Mutations in a minibinder against a bacterial cysteine hydrolase

Target, a bacterial cysteine hydrolase: MEIEKNSALLVIDIQQEDFLLKGLKVDTLYLIGGLTDVCIHYTAVDAHQHDYHLRVVTDAVAGSSEEAHRYALKAIQYLQRDALITVKDVEDE

Starting minibinder: SSLRAIFPRVRDAIRRVFARVLGVTDIPDEQLDAMIFAGLFGGRKPAALPVPGPDASPEERREARRRLRRYLDRRARESQRYFDPFLAAQ

This is the structural model for those sequences.
Amino acid sequence: MEIEKNSALLVIDIQQEDFLLKGLKVDTLYLIGGLTDVCIHYTAVDAHQHDYHLRVVTDAVAGSSEEAHRYALKAIQYLQRDALITVKDVEDE
Amino acid sequence: SSLRAIFPRVRDAIRRVFARVLGVTDIPDEQLDAMIFAGLFGGRKPAALPVPGPDASPEERREARRRLRRYLDRRARESQRYFDPFLAAQ
């Protein structure tokens, strides 16, 4: 898997960043940090609604619990089938 | 607890992403913890960290690293202003 050419790491609410990212022609967002089931999940939904491709680095996000983490990742994958990646995927680029 | 067991692995993974993407390897644990829990405490200031491509100039790479450093410094300052229940329990 390749790091997308026009990508950004986003750790904050996409609604405030959208004008900047569109100006930079970013089309792909790598999501890291936390919490998977709170900010990551909400940001993923917003980014999807703004037509960004999602790349959630699943071992670089932390959930409120193991169960909440797993369910949030499943929900994100339902939005975009190719959204879930790992740190190894990032490093192998 | 399970959160405490997860933090070292998640921190390591995040460090590996920053090292691979930005070439940054010297981020203190406190800054990584603040980033992981940014949404919990309402830190809403945007931080877009454009990923430098293979053809990025040295200046573009330096700017990306400066943006990361400014973001991490901001998170650390905000954490100092708020009592963090997770950090206080340690």

Nothing here was measured: all structures and binding effects are computational predictions.

1. The binder mutations A13R and R44Q together left computed binding about the same, and the starting design remained the incumbent. In the first helix, R13 kept alanine's contact with target A60, reached V87 and formed a salt bridge with D59. The loop mutation gave up a marginal contact with target I12. The effects may have been small or may have cancelled.

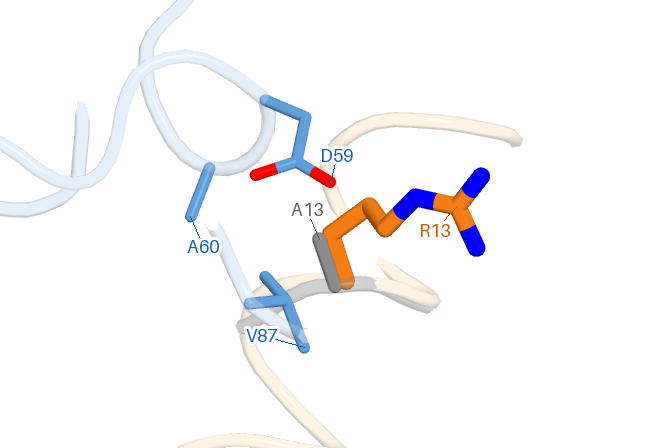
A13R beside target D59, A60 and V87, with the old side chain gray, the new one orange and target residues blue. Dashes in these pictures mark polar contacts in a single prediction; a bond that most other predictions lack is treated as absent in the text.

2. R16F was predicted to diminish binding sharply. In the first helix, arginine had lain against target V87 and formed a salt bridge with E91. Phenylalanine cannot pair with a carboxylate, which may explain why the mutant could not be placed reliably on the target.

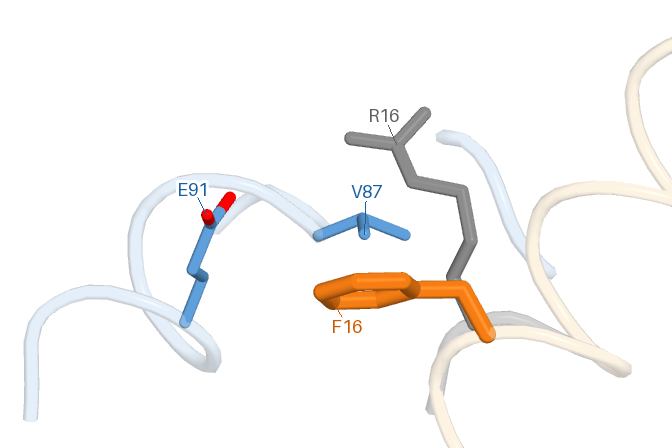
R16F beside target V87 and E91.

3. R16N with R20Q gave a far poorer predicted binder, with no dependable docked structure. Besides the R16 salt bridge, the mutations removed R20, which had touched target V90 and E91 and hydrogen-bonded to the backbone of E91 and E93. Shorter, neutral amides probably served this acidic patch poorly, though their separate costs were unknown.

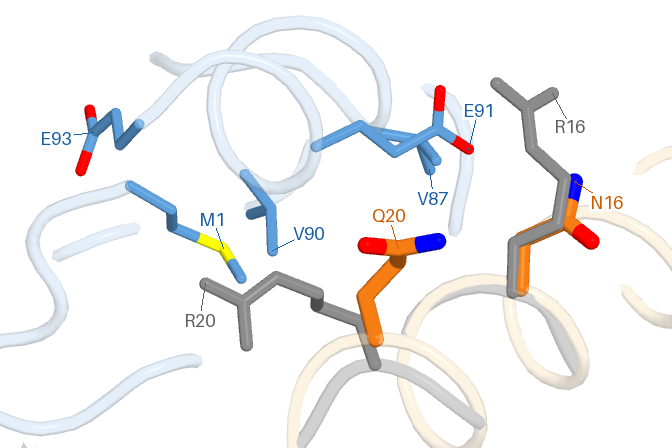
R16N and R20Q near target V87, V90, E91 and E93.

4. With A48K, computed binding went down. This residue of the binder's strand touched target L21 both before and after, so the contacts did not explain the loss. A charged side chain may have been unwelcome beside the leucine.

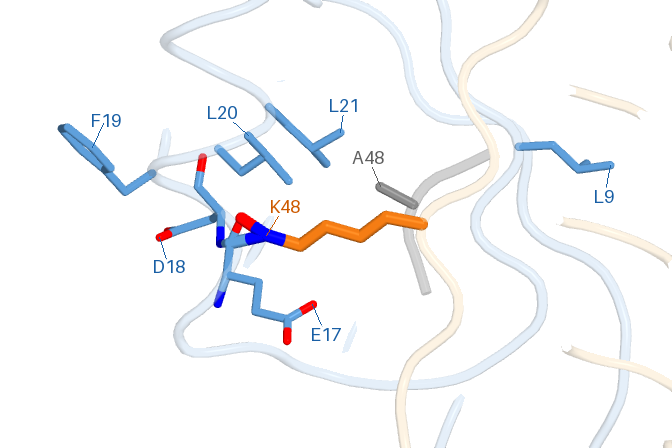
A48K near target L9 and the stretch from E17 to L21.

5. V21L was expected to enhance affinity, and the mutant became the incumbent. Valine in the first helix had only grazed target V90, whereas leucine rested against both V90 and Y30. Its longer reach apparently outweighed contacts lost between binder V17 and target L9, and between binder M35 and target V11.

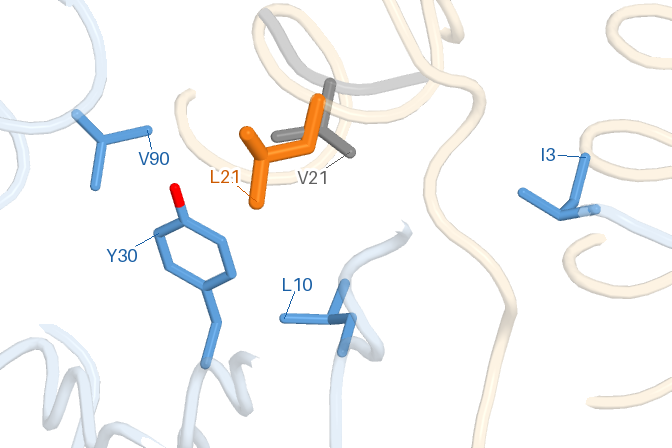
V21L among target I3, L10, Y30 and V90.

6. Computed binding went up with M35P and A38F, and both were carried forward. Binder M35 had touched target I12, but neither new loop residue made a lasting target contact. The interface offered no explanation, and the gain could not be assigned to either mutation. Proline may have stiffened the loop, or phenylalanine may have supported the binder's own fold.

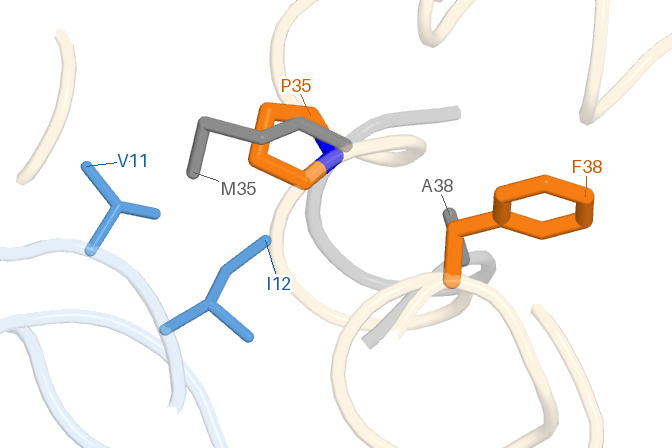
M35P and A38F with target V11 and I12.

7. The combination of V51Y and Y71W was predicted to be very harmful. Binder V51, just past the strand, had nestled against target S7, A8 and L9, with a backbone hydrogen bond to S7. Tyrosine lacked that bond and touched I3 and A8 instead. In the third helix, W71 kept target I12 but lost V11. Larger rings may have disturbed the backbone pairing, though neither mutation was tested alone.

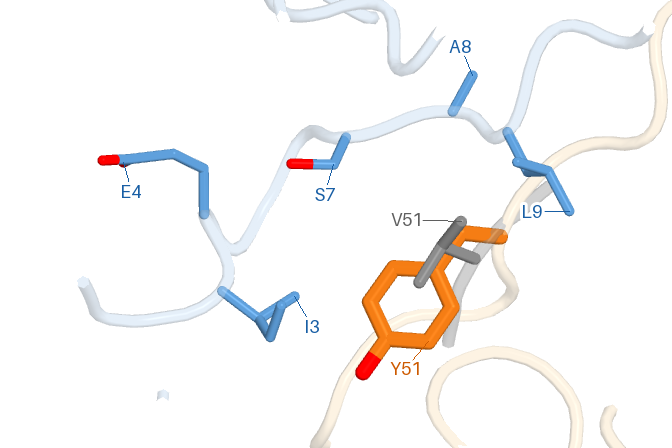
V51Y near target I3, S7, A8 and L9.

8. L40I was predicted to be harmless but brought no gain, so it was not kept. Both isomers lay against target L35, suggesting that this loop contact tolerated a change in branching.

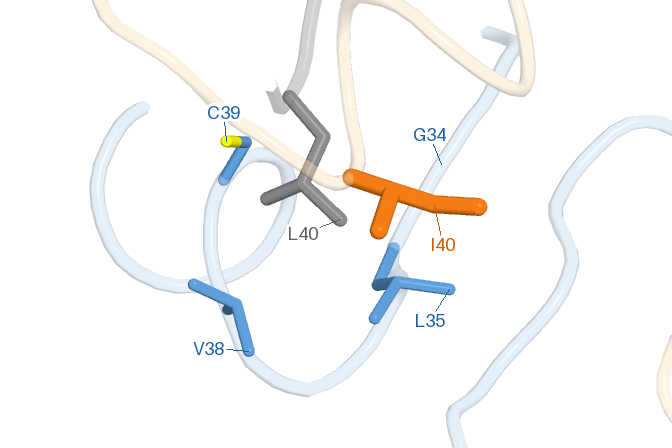
L40I near target G34, L35, V38 and C39.

9. The reversion L21V made a much poorer predicted binder. Valine lost target Y30 and only brushed I3 and V90, and a new contact between binder P46 and target D13 did not compensate. This supported the inference from mutant 5 that reach mattered here.

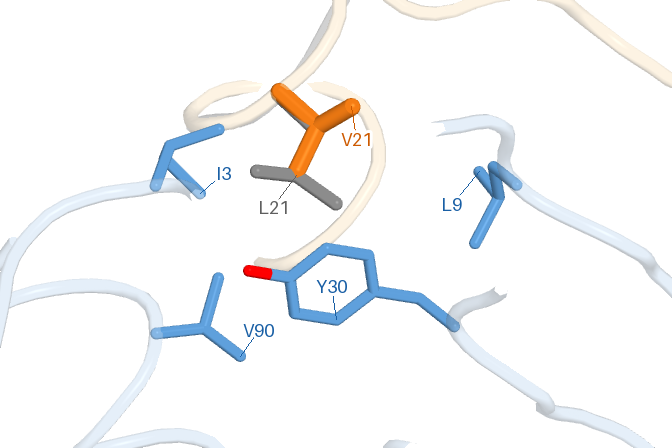
L21V among target I3, L9, Y30 and V90.

10. V10Q with A48V left expected affinity essentially unchanged, and the incumbent stood. In the first helix, Q10 added target V61 to valine's contacts with A60 and A62. In the strand, V48 added target L10 to L21. The binder also moved, bringing its F7 against target G33 and G34 and parting its P46 from target E17.

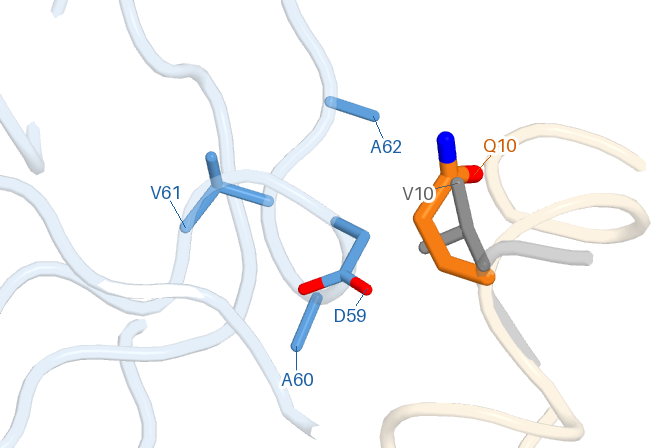
V10Q beside target D59, A60, V61 and A62.

11. On its own, V10Q was expected to reduce affinity. Glutamine again touched target A60, V61 and A62, but its polar amide may have suited these nonpolar residues less well than valine did. The comparison suggested that A48V had offset this cost in mutant 10.

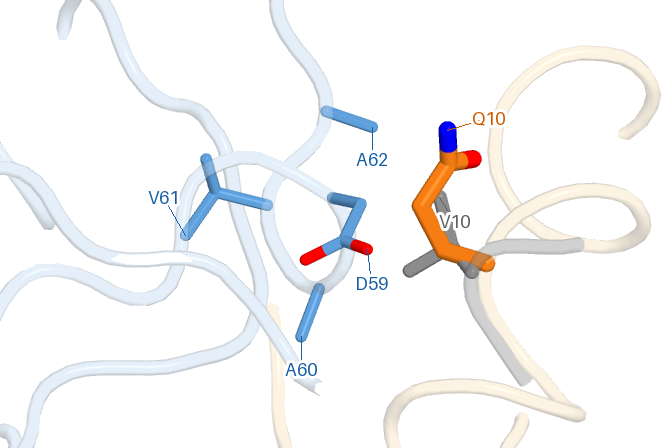
V10Q alone, beside target D59, A60, V61 and A62.

12. A13V sent computed binding steeply down. Valine reached target D59 and V87 as well as A60, but binder V17 lost target I32 and binder P46 lost target E17. Size alone was an unlikely cause, since mutant 1 had accommodated arginine. Valine branches next to the backbone, and may have crowded the interface or strained the helix.

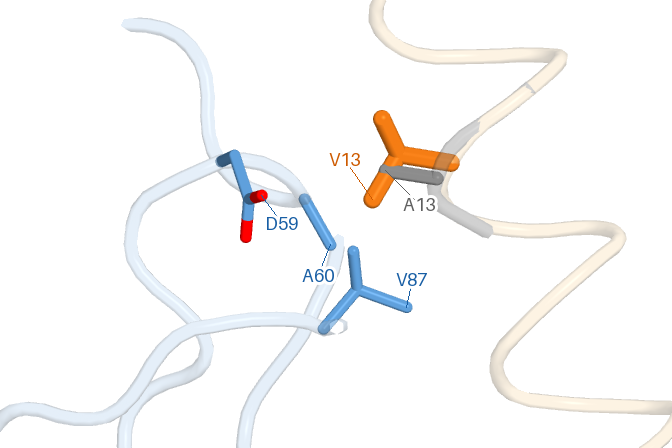
A13V beside target D59, A60 and V87.

13. R16Q was predicted to diminish binding. Glutamine stayed against target V87 but lost E91 and the salt bridge, while binder R20 lost its hydrogen bond to target E93. New nonpolar contacts, including binder V17 with target V57, did not make up the difference. As in mutants 2 and 3, the positive charge appeared to matter.

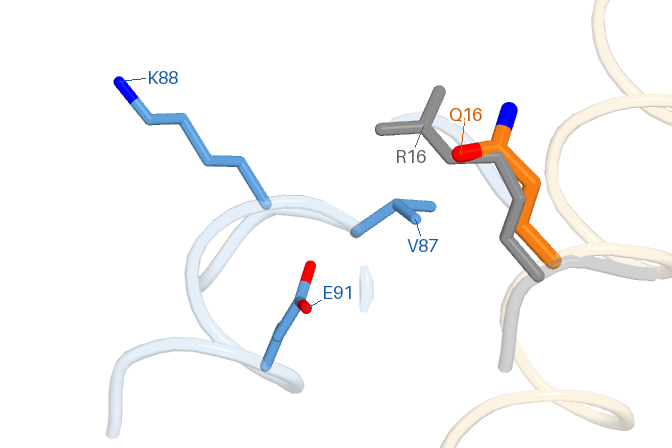
R16Q beside target V87, K88 and E91.

14. L22P was expected to reduce affinity greatly, and the modelled complex was unreliable. Leucine had made only a glancing contact with target L9, so the likelier cause lay within the binder. Proline lacks a backbone amide hydrogen and may have distorted the first helix.

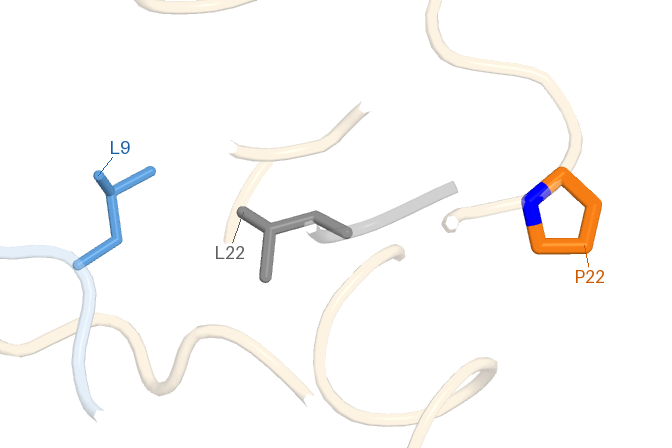
L22P near target L9, with the mutant laid onto the earlier design's pose.

15. L21I with L49F gave a poorer predicted binder. I21 kept target Y30 and V90 and added I3 and L9. In the strand, F49 retained the backbone hydrogen bond to target L9 and also touched V11. However, binder I14 lost target I32, and binder R20 lost its hydrogen bonds to the backbone of target E91 and E93. These losses may have outweighed the gains, but neither mutation could be singled out.

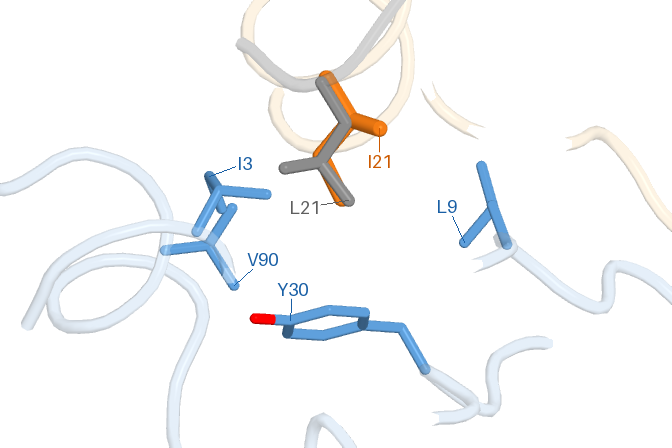
L21I among target I3, L9, Y30 and V90.

16. P46G was predicted to boost binding, and the mutant became the incumbent. Proline, in the loop before the strand, had leaned on target Q16 and E17, whereas glycine only skimmed I12, D13 and I14. The binder settled into a new position: its V17 met target L10, its V51 formed a backbone hydrogen bond with target A8, and its R75 formed a salt bridge with target D13. Glycine's flexibility probably allowed this rearrangement.

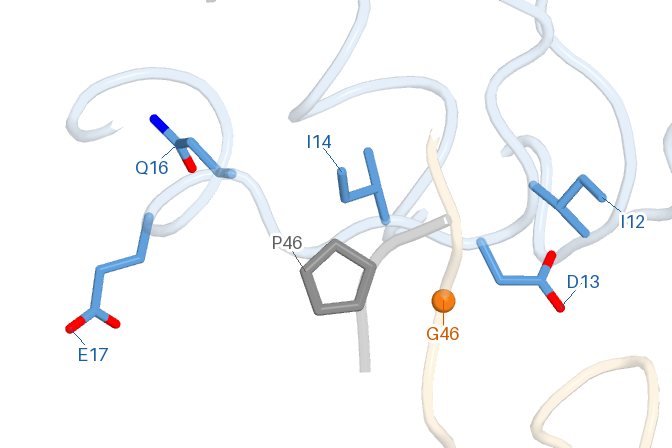
P46G near target I12, D13, I14, Q16 and E17.

17. With G39A and L40S, computed binding went down. Binder residue 39 made no consistent target contact in either form, while serine gave up leucine's contact with target L35 and only grazed I12 and C39. The binder moved, and its V17 and F18 exchanged target L10 for L9. Losing the hydrophobic side chain was a plausible cause, though replacing glycine may also have constrained the loop.

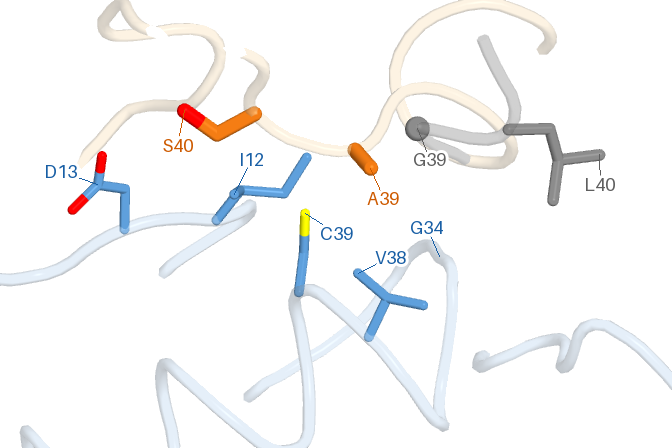
G39A and L40S near target I12, D13, G34, V38 and C39, with the old binder laid onto the new pose.

The best design was mutant 16, which carried V21L, M35P, A38F and P46G. It was a far better predicted binder than the start, with a confidently modelled interface.

Final minibinder: SSLRAIFPRVRDAIRRVFARLLGVTDIPDEQLDAPIFFGLFGGRKGAALPVPGPDASPEERREARRRLRRYLDRRARESQRYFDPFLAAQ

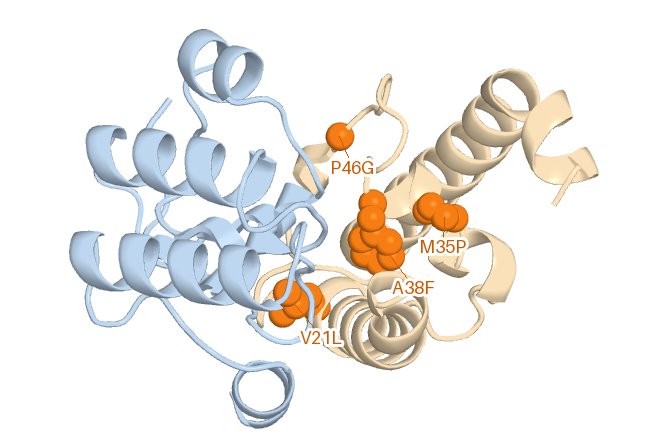
The final complex, with the target pale blue, the binder pale orange and the side chains that differ from the start as orange spheres.

Overall, the predictions favored a binder whose first helix presented a hydrophobic face: V10 and a small A13 against target A60, I14, V17 and F18 around target I32, and a leucine at 21 long enough to reach target Y30 and V90. Beside that face, they favored arginines at binder positions 16 and 20, for target E91 and the nearby backbone.

They also favored backbone pairing of binder A47, L49 and V51 with target I12, L10 and A8, respectively, preceded by a flexible glycine at binder position 46. Leucine or isoleucine at binder position 40 covered target L35, and binder R75 paired with target D13. Binder P35 and F38 were favored as a pair, for reasons the contacts did not reveal.

In the binder, the predictions argued against neutral residues at 16, valine at 13 or 21, proline at 22, lysine at 48 and glutamine at 10 on its own. Larger aromatics at 51 and 71 were disfavored together, as were the pairs L21I with L49F and G39A with L40S. Touching more of the target did not reliably raise computed binding, especially when contacts elsewhere were lost.